# An antibody Fv against archaeal Rpo6

The target was the archaeal DNA-directed RNA polymerase subunit Rpo6.

Target sequence: MKIGPPWLTRFERARIIGIRALQISLGAPVLIQVSEELSDPITIAEKELELGLLPIIVVRWTPEGKIQEIPIKYLKLRPQL

Starting heavy chain (HC) and light chain (LC), each numbered sequentially: VH: QVQLVQSGAEVKKPGSSVKVSCKASGGTFSNLAISWVRQAPGQGLEWMGWIIPSVGTTNYAQKFQGRVIITADESSNTAYMELNSLKSEDTAVYYCAKDFYPREGESGITLPGLFGIWGQGTMVTVSS VL: DIVLTQTPLSLPVSLGDQASISCRSSQSLLLDPDNTALHWYLQKPGQSPKLLIYKASNRFSGVPDRFSGSGSGTDFTLKISRVEAEDLGVYFCSQSFNLFTVTFGAGTKLELK

The predicted pose of the binder on its target:
Amino acid sequence: MKIGPPWLTRFERARIIGIRALQISLGAPVLIQVSEELSDPITIAEKELELGLLPIIVVRWTPEGKIQEIPIKYLKLRPQL
Amino acid sequence: QVQLVQSGAEVKKPGSSVKVSCKASGGTFSNLAISWVRQAPGQGLEWMGWIIPSVGTTNYAQKFQGRVIITADESSNTAYMELNSLKSEDTAVYYCAKDFYPREGESGITLPGLFGIWGQGTMVTVSS
Amino acid sequence: DIVLTQTPLSLPVSLGDQASISCRSSQSLLLDPDNTALHWYLQKPGQSPKLLIYKASNRFSGVPDRFSGSGSGTDFTLKISRVEAEDLGVYFCSQSFNLFTVTFGAGTKLELK
């Protein structure tokens, strides 16, 4: 059973980036090469997500109480045109 | 209910390898992480790494990077932890643990590392 | 690495006592307002650890209401209102704040006087 769209929603994406950027700003290891052009925690988190490097699980609920745990690798990053 | 059943105790020589299995019974792993945690005799808990079995993504604690290999076989509902180049300080009980995902107050995003179900443990003794 | 410091390391009690165990983190564990990445486990003698409290204050299924967790971003407390014999064992706090470092406190042994 699938809950919600086959892509990462705007709200899910924002939450993932926010959490990851917080971790990075507090000294967590980064998953990509950083440089002078790529040192901002939010930008690093966005790049990590774009490259499919984040081992995060999205959990979705229905009002009826059904639950689905979705590794983000199974979700498209953007809606299809 | 899912239960985690681990392989039996092992006695190993220094320099060898060990591979411990962790089988889910009463259900499947789900899409959540399986972790390995060890406990030396009389000591505390030490996290070694996790795997998300459905996608094969792994993450290892830096202490074990290069010595540990965590794998999973979804068709058999079994995860494995292999520790290479064993030393006497690797003598410990090795636990597998499956993540728990809380329903209440959840934001829709979860991180691995909240261990809801634990295997019974596997004693690995490394001695010459 | 995030260091968790538990106090005391040993807590002798009589049955029926209130017990209080502290866990202090070297950094804040607050991921968002509803998500504090601090958890408590009990390991009874000869057994695997079992989850007691998750996200600082939520009791896991089947955990009696005499157990309660509280805390701020760095300072956390587990309380047992009336210790029973089945509560004896070693209590560990754990953090899951970072993707790449799960750490545990050293443990607090709850034992009879």
């Amino acid at each position: 059973m699938k809950i919600g769209p086959p892509w990462l929603t705007r709200f899910e994406r924002a939450r993932i980036i926010g959490i990851r950027a917080l971790q990075i700003s507090l000294g967590a290891p980064v998953l990509i090469q950083v440089s002078e052009e790529l040192s901002d925690p939010i930008t690093i988190a966005e790049k990590e997500l774009e490259l499919g490097l984040l081992p995060i699980i999205v959990v979705r609920w229905t009002p009826e109480g059904k639950i689905q745990e979705i590794p983000i690798k199974y979700l498209k990053l953007r809606p299809q045109l | 209910q899912v239960q985690l059943v681990q392989s039996g105790a092992e006695v190993k020589k220094p320099g060898s390898s060990v591979k411990v299995s962790c089988k889910a019974s009463g259900g499947t792993f789900s899409n959540l992480a399986i972790s390995w945690v060890r406990q030396a005799p009389g000591q505390g808990l030490e996290w070694m790494g996790w795997i998300i079995p459905s996608v094969g993504t792994t993450n290892y604690a830096q202490k074990f990077q290069g010595r540990v290999i965590i794998t999973a076989d979804e068709s058999s509902n079994t995860a494995y932890m292999e520790l290479n180049s064993l030393k006497s300080e690797d003598t410990a009980v090795y636990y597998c643990a499956k993540d728990f995902y809380p329903r209440e107050g959840e934001s829709g995003i979860t991180l691995p590392g909240l261990f809801g179900i634990w295997g019974q443990g596997t004693m690995v003794t490394v001695s010459s | 690495d995030i260091v968790l410091t538990q106090t005391p390391l040993s807590l002798p009690v009589s049955l029926g006592d209130q017990a209080s165990i502290s866990c202090r983190s070297s950094q804040s564990l607050l991921l968002d307002p509803d998500n504090t990445a601090l958890h408590w486990y009990l390991q009874k003698p000869g057994q695997s650890p079992k989850l007691l409290i998750y996200k600082a204050s939520n009791r896991f299924s089947g955990v009696p209401d005499r157990f309660s967790g509280s805390g701020s971003g760095t300072d956390f407390t587990l309380k047992i209102s009336r210790v029973e014999a089945e509560d004896l064992g070693v209590y560990f706090c754990s953090q899951s704040f970072n993707l790449f470092t799960v750490t545990f406190g050293a443990g607090t042994k709850l034992e009879l006087k």

All structures and binding effects described here were predicted by computation, and none was measured.

## The CDR-H3 strand and its flanks

Round 1 made HC G108T + LC L30W. The glycine shared a backbone hydrogen bond with target V59, and the leucine grazed target L22. The pair was predicted to be beneficial and became the template, the design on which further mutations were made. The threonine kept the bond and lay against target V59 and W61, while the tryptophan covered target L22. Either may have helped by burying more surface.

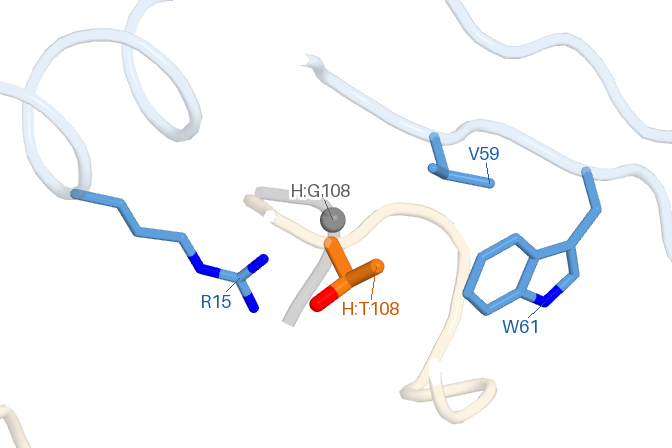
HC G108T, with the old residue gray, the new one orange and target R15, V59 and W61 blue. In every panel, a dashed line is a polar contact in that particular model; some don't hold up in repeat predictions, and the text doesn't count them.

Round 2 tried HC T110S + LC F97Y. The threonine hydrogen-bonded to target I57 through backbone and side chain, and the phenylalanine rested on target Q23 and L26. The variant ranked worse and was dropped. Tyrosine preserved the ring's contacts, but serine kept only the backbone bond, and HC S30 and HC N31 lost bonds to target E69. These polar losses may explain the decline.

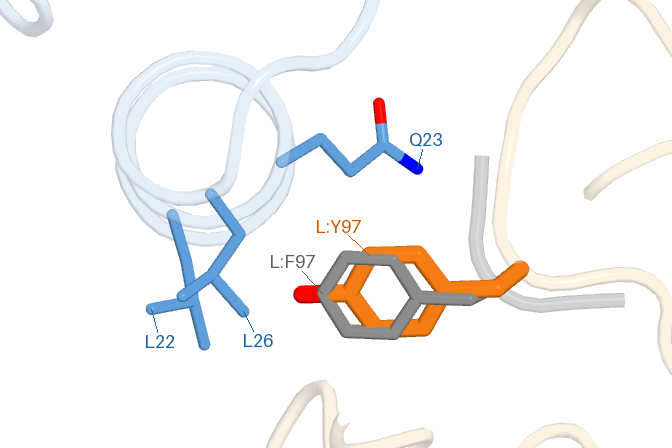
LC F97Y beside target L22, Q23 and L26.

Round 3 introduced HC S54N + HC E104D. The serine's backbone bonded to target Y74, and the glutamate brushed target W61. The mutations were expected to reduce affinity, so the template stood. Asparagine lost the bond and the shorter aspartate found no stable partner, either of which could have been costly.

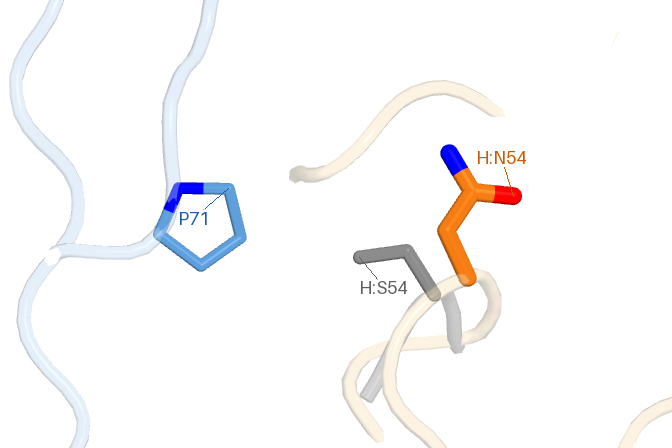
HC S54N near target P71.

Round 4 tested HC P102Y + LC F100K. The proline skimmed target W61, while the phenylalanine lay against target R20, P29 and L31. Predicted to be deleterious, the pair was discarded. Tyrosine added no firm contact, and lysine retained only target P29. A positive charge near target R20 may have been unfavorable.

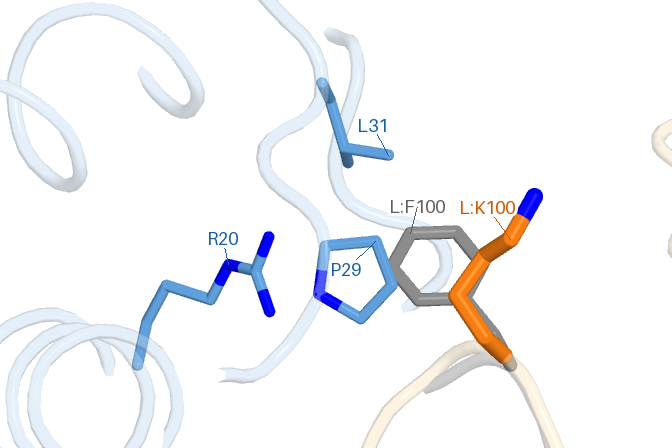
LC F100K with target R20, P29 and L31.

## CDR-H2 and the tip of CDR-H3

Round 5 combined HC T57D + HC E106P + LC S96N. The threonine just reached target P55, the glutamate's backbone bonded to that of target W61, and the serine had no lasting contact. This set ranked better and became the template. Aspartate formed a salt bridge with target K73, proline kept the backbone bond, and asparagine remained unengaged. The charge pair is a plausible cause, though proline may also have stiffened the loop.

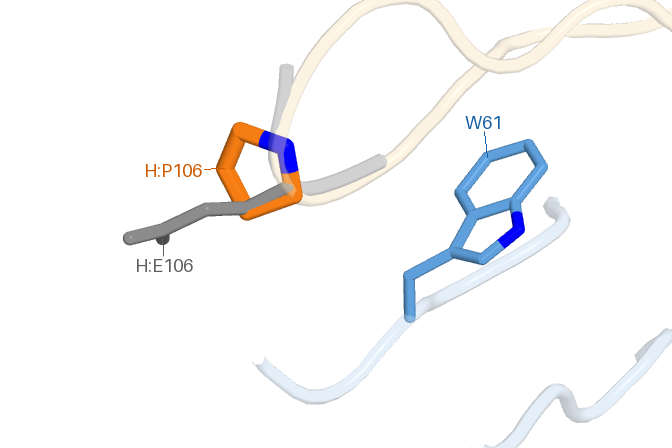
HC E106P next to target W61.

Round 6 made HC V55T + HC R103L + LC D34G + LC F97Y. The valine contacted target P71, K73 and Y74, and the arginine leaned on target W61 while bonding to the backbone of target T62. The aspartate grazed target R15, and the phenylalanine met target Q23 and L26. The combination was expected to enhance affinity and was carried forward.

Threonine and tyrosine kept their predecessors' contacts, leucine held only target W61, and glycine made no steady contact. HC G105 gained a backbone bond to target W61. The loop may have settled more comfortably there, but no single mutation could be credited.

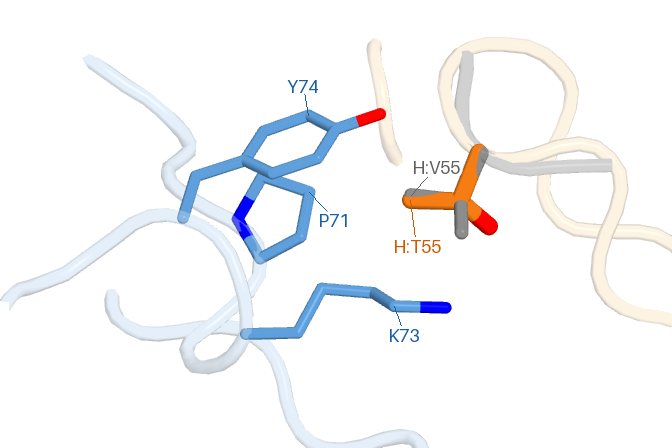
HC V55T among target P71, K73 and Y74.

Round 7 tried HC P102D + HC G105R. The proline had no stable partner, and the glycine supplied that backbone bond to target W61. The pair was predicted to be advantageous and joined the template. Aspartate stayed off the target, while arginine lay against target W61. HC E104 took over the backbone bond and formed a salt bridge with target R15. Arginine's flat, charged end suits an aromatic ring, which may have helped alongside the rearrangement.

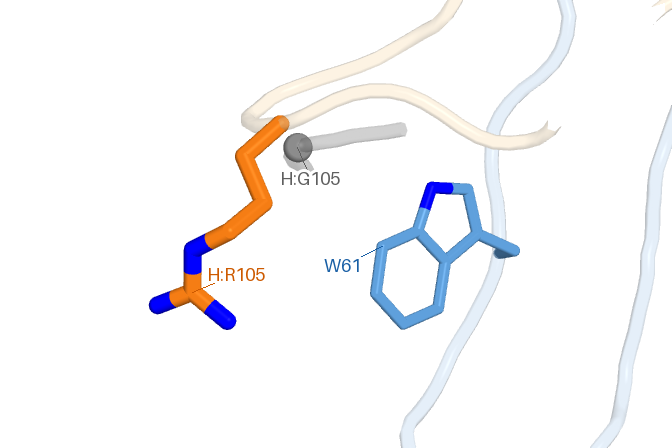
HC G105R beside target W61.

Round 8 tested HC D57S + HC L103Y + HC L111F + LC N98S. In that order, the old residues paired with target K73 and contacted target W61, I56 and A28. The variant ranked far worse and was set aside. The serines gave up the salt bridge and the alanine contact, tyrosine moved to target I67 and E69, and phenylalanine added target I19. HC N31 and HC Y101 each lost a bond to target E69. The larger rings apparently could not repay these losses.

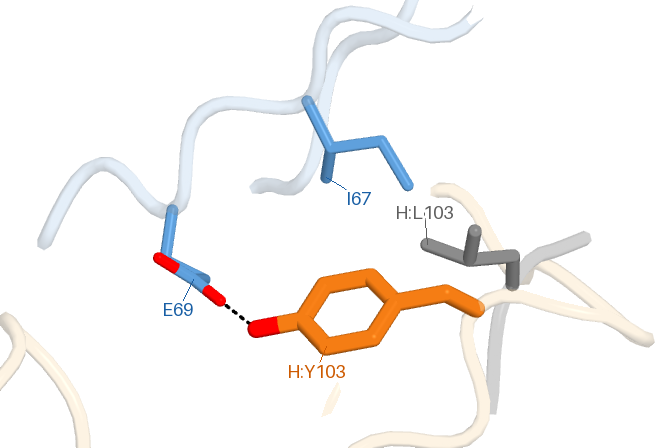
HC L103Y with target I67 and E69, the old binder laid onto the new pose.

## Around target E12, W61 and E69

Round 9 introduced HC S30E + HC S107T + LC F100G. HC S30 skimmed target E69, HC S107 bonded to target E12 and touched target R60, and the phenylalanine covered target L31 and P55. The result was predicted to be neutral, leaving the template unchanged. Glutamate sat near the like-charged target E69, threonine exchanged its hydrogen bond for simple contact, and glycine lost the ring's partners. New contacts elsewhere, including LC L99 against target L31, may have compensated.

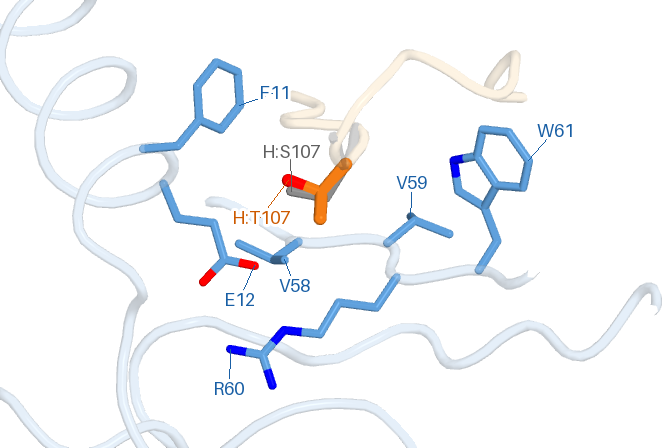
HC S107T near target F11, E12, R60 and W61.

Round 10 combined HC S30N + HC T108L + LC N98G. The serine brushed target E69, the threonine lay along target V59, and the asparagine touched target A28. This set was expected to reduce affinity sharply and was not kept. HC N30 remained marginal, and glycine lost target A28. Leucine kept the backbone bond but turned toward target F11, while HC N31 and HC Y101 again lost bonds to target E69. Threonine's beta-branched shape may suit strand pairing better.

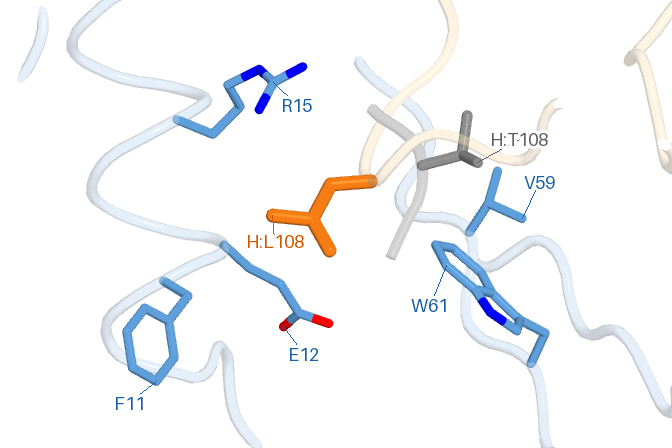
HC T108L with target F11, E12, R15, V59 and W61.

Round 11 made HC L103P + HC R105G + LC N35F. Both old HC residues rested on target W61, and the asparagine grazed target R15 and I19. By the model, the variant was less likely to bind, so the template stayed. Proline and glycine scarcely reached target W61, and phenylalanine gained nothing. Uncovering the tryptophan probably contributed, as may the loss of HC Y101's hold on target E69.

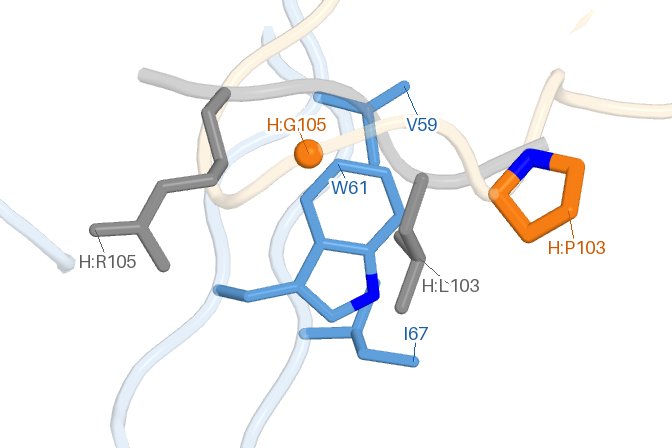
HC L103P + HC R105G near target V59, W61 and I67.

## The light-chain edge and the hydrophobic center

Round 12 tried HC T110S + LC W30L + LC Y97F. The threonine bonded to target I57, the tryptophan covered target L22, and the tyrosine met target Q23 and L26. The set was predicted to be tolerated, ranking about level, and was not adopted. Serine lost the side-chain bond but nestled against target I57. Leucine largely released target L22, which phenylalanine picked up. Such compensation suggests that these positions had some freedom, and that the outcome of round 2 depended on context.

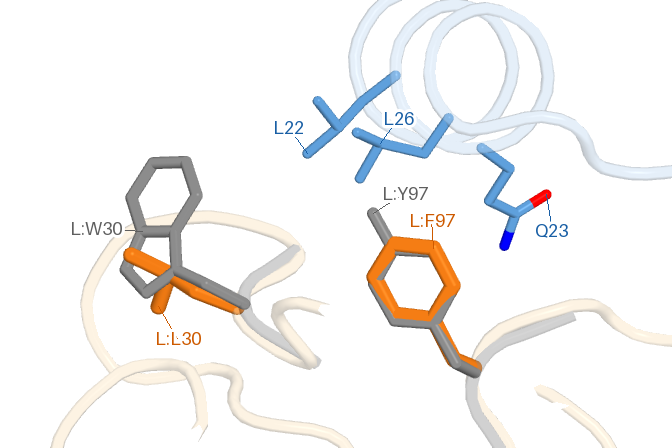
LC Y97F + LC W30L beside target L22, Q23 and L26.

Round 13 tested HC N31V + LC F100Y. The asparagine hydrogen-bonded to target E69 through backbone and side chain, and the phenylalanine contacted target L31 and P55. Predicted to be severely damaging, the pair was dropped. Tyrosine preserved the ring's contacts, but valine hardly reached target E69. HC Y101 also left that glutamate, and HC E104 lost its salt bridge. Disruption of this polar network seems the likelier cause.

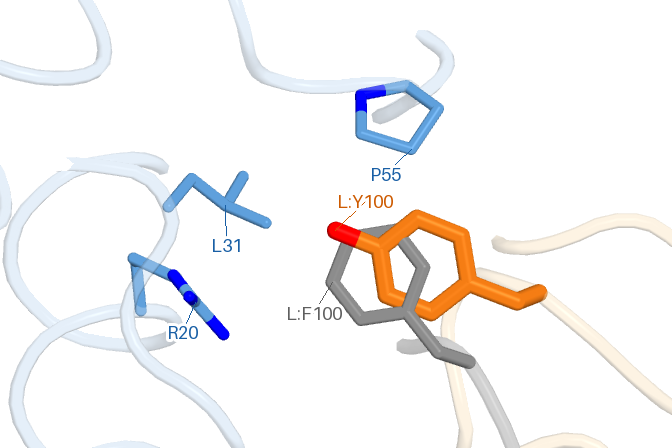
LC F100Y with target R20, L31 and P55.

Round 14 introduced HC I109T + LC F100I. The isoleucine sat against target E12, R15 and I16, and the phenylalanine against target L31 and P55. The variant ranked far worse, and the template was retained. HC T109 touched only target I16 and I56, LC I100 shifted to target P29, and HC Y101 lost target E69. Because removing the ring had been tolerated in round 9, the smaller, polar residue against the target helix is the stronger suspect.

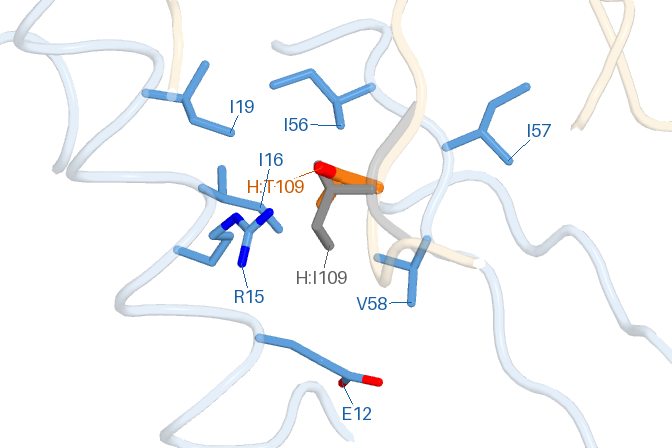
HC I109T among target E12, R15, I16, I19 and I56.

Round 15 made HC I52N + HC L111R. The isoleucine lay on target P55 and I57, and the leucine on target I56. The pair was predicted to be strongly deleterious and was discarded. The variant could not be placed reliably on the target, so no new contacts could explain the result. Polar and charged groups probably suited this hydrophobic stretch poorly.

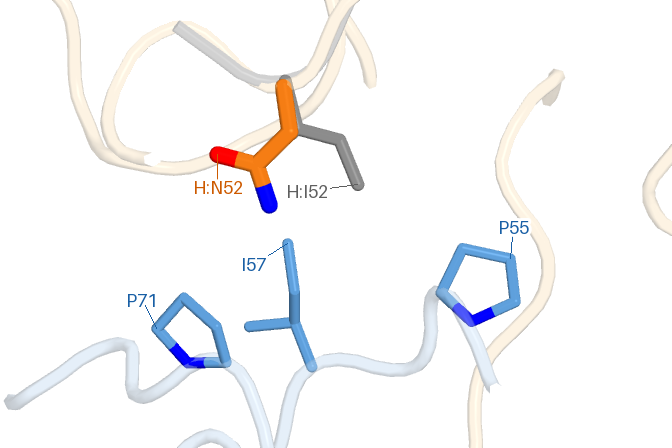
HC I52N with target P55, I57 and P71, the variant laid onto the earlier design's pose.

## The whole interface

The best design was the template from round 7, which ranked far better than the start. It carried HC V55T + T57D + P102D + R103L + G105R + E106P + G108T, together with LC L30W + D34G + S96N + F97Y.

Final sequences: VH: QVQLVQSGAEVKKPGSSVKVSCKASGGTFSNLAISWVRQAPGQGLEWMGWIIPSTGDTNYAQKFQGRVIITADESSNTAYMELNSLKSEDTAVYYCAKDFYDLERPSTITLPGLFGIWGQGTMVTVSS VL: DIVLTQTPLSLPVSLGDQASISCRSSQSLWLDPGNTALHWYLQKPGQSPKLLIYKASNRFSGVPDRFSGSGSGTDFTLKISRVEAEDLGVYFCSQNYNLFTVTFGAGTKLELK

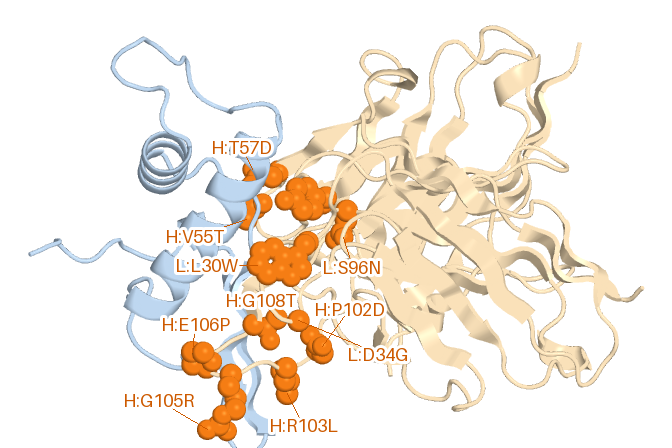
The final complex, with the target pale blue, the binder pale orange and side chains that differ from the start as orange spheres.

The predictions favored a CDR-H3 whose backbone paired with target I57 and V59, with threonine at HC 108 and a small hydroxyl residue at HC 110. Around that strand they favored aliphatic side chains: HC I52 and HC L111 on target P55 to I57, and HC I109 against the helix. HC L103 and HC R105 covered target W61, while an aromatic residue at LC 97 met target Q23 and L26.

At the edges, the preferred design placed acids opposite basic residues, with HC D57 at target K73 and both HC E104 and LC D32 at target R15. It also kept HC N31 and HC Y101 hydrogen-bonded to target E69, bonds that poorer variants repeatedly lost.

The predictions argued against polar replacements in the hydrophobic center, uncovering target W61, and bulkier side chains at HC 103, HC 108 or HC 111. Since every round changed several residues, each of these preferences remains an inference.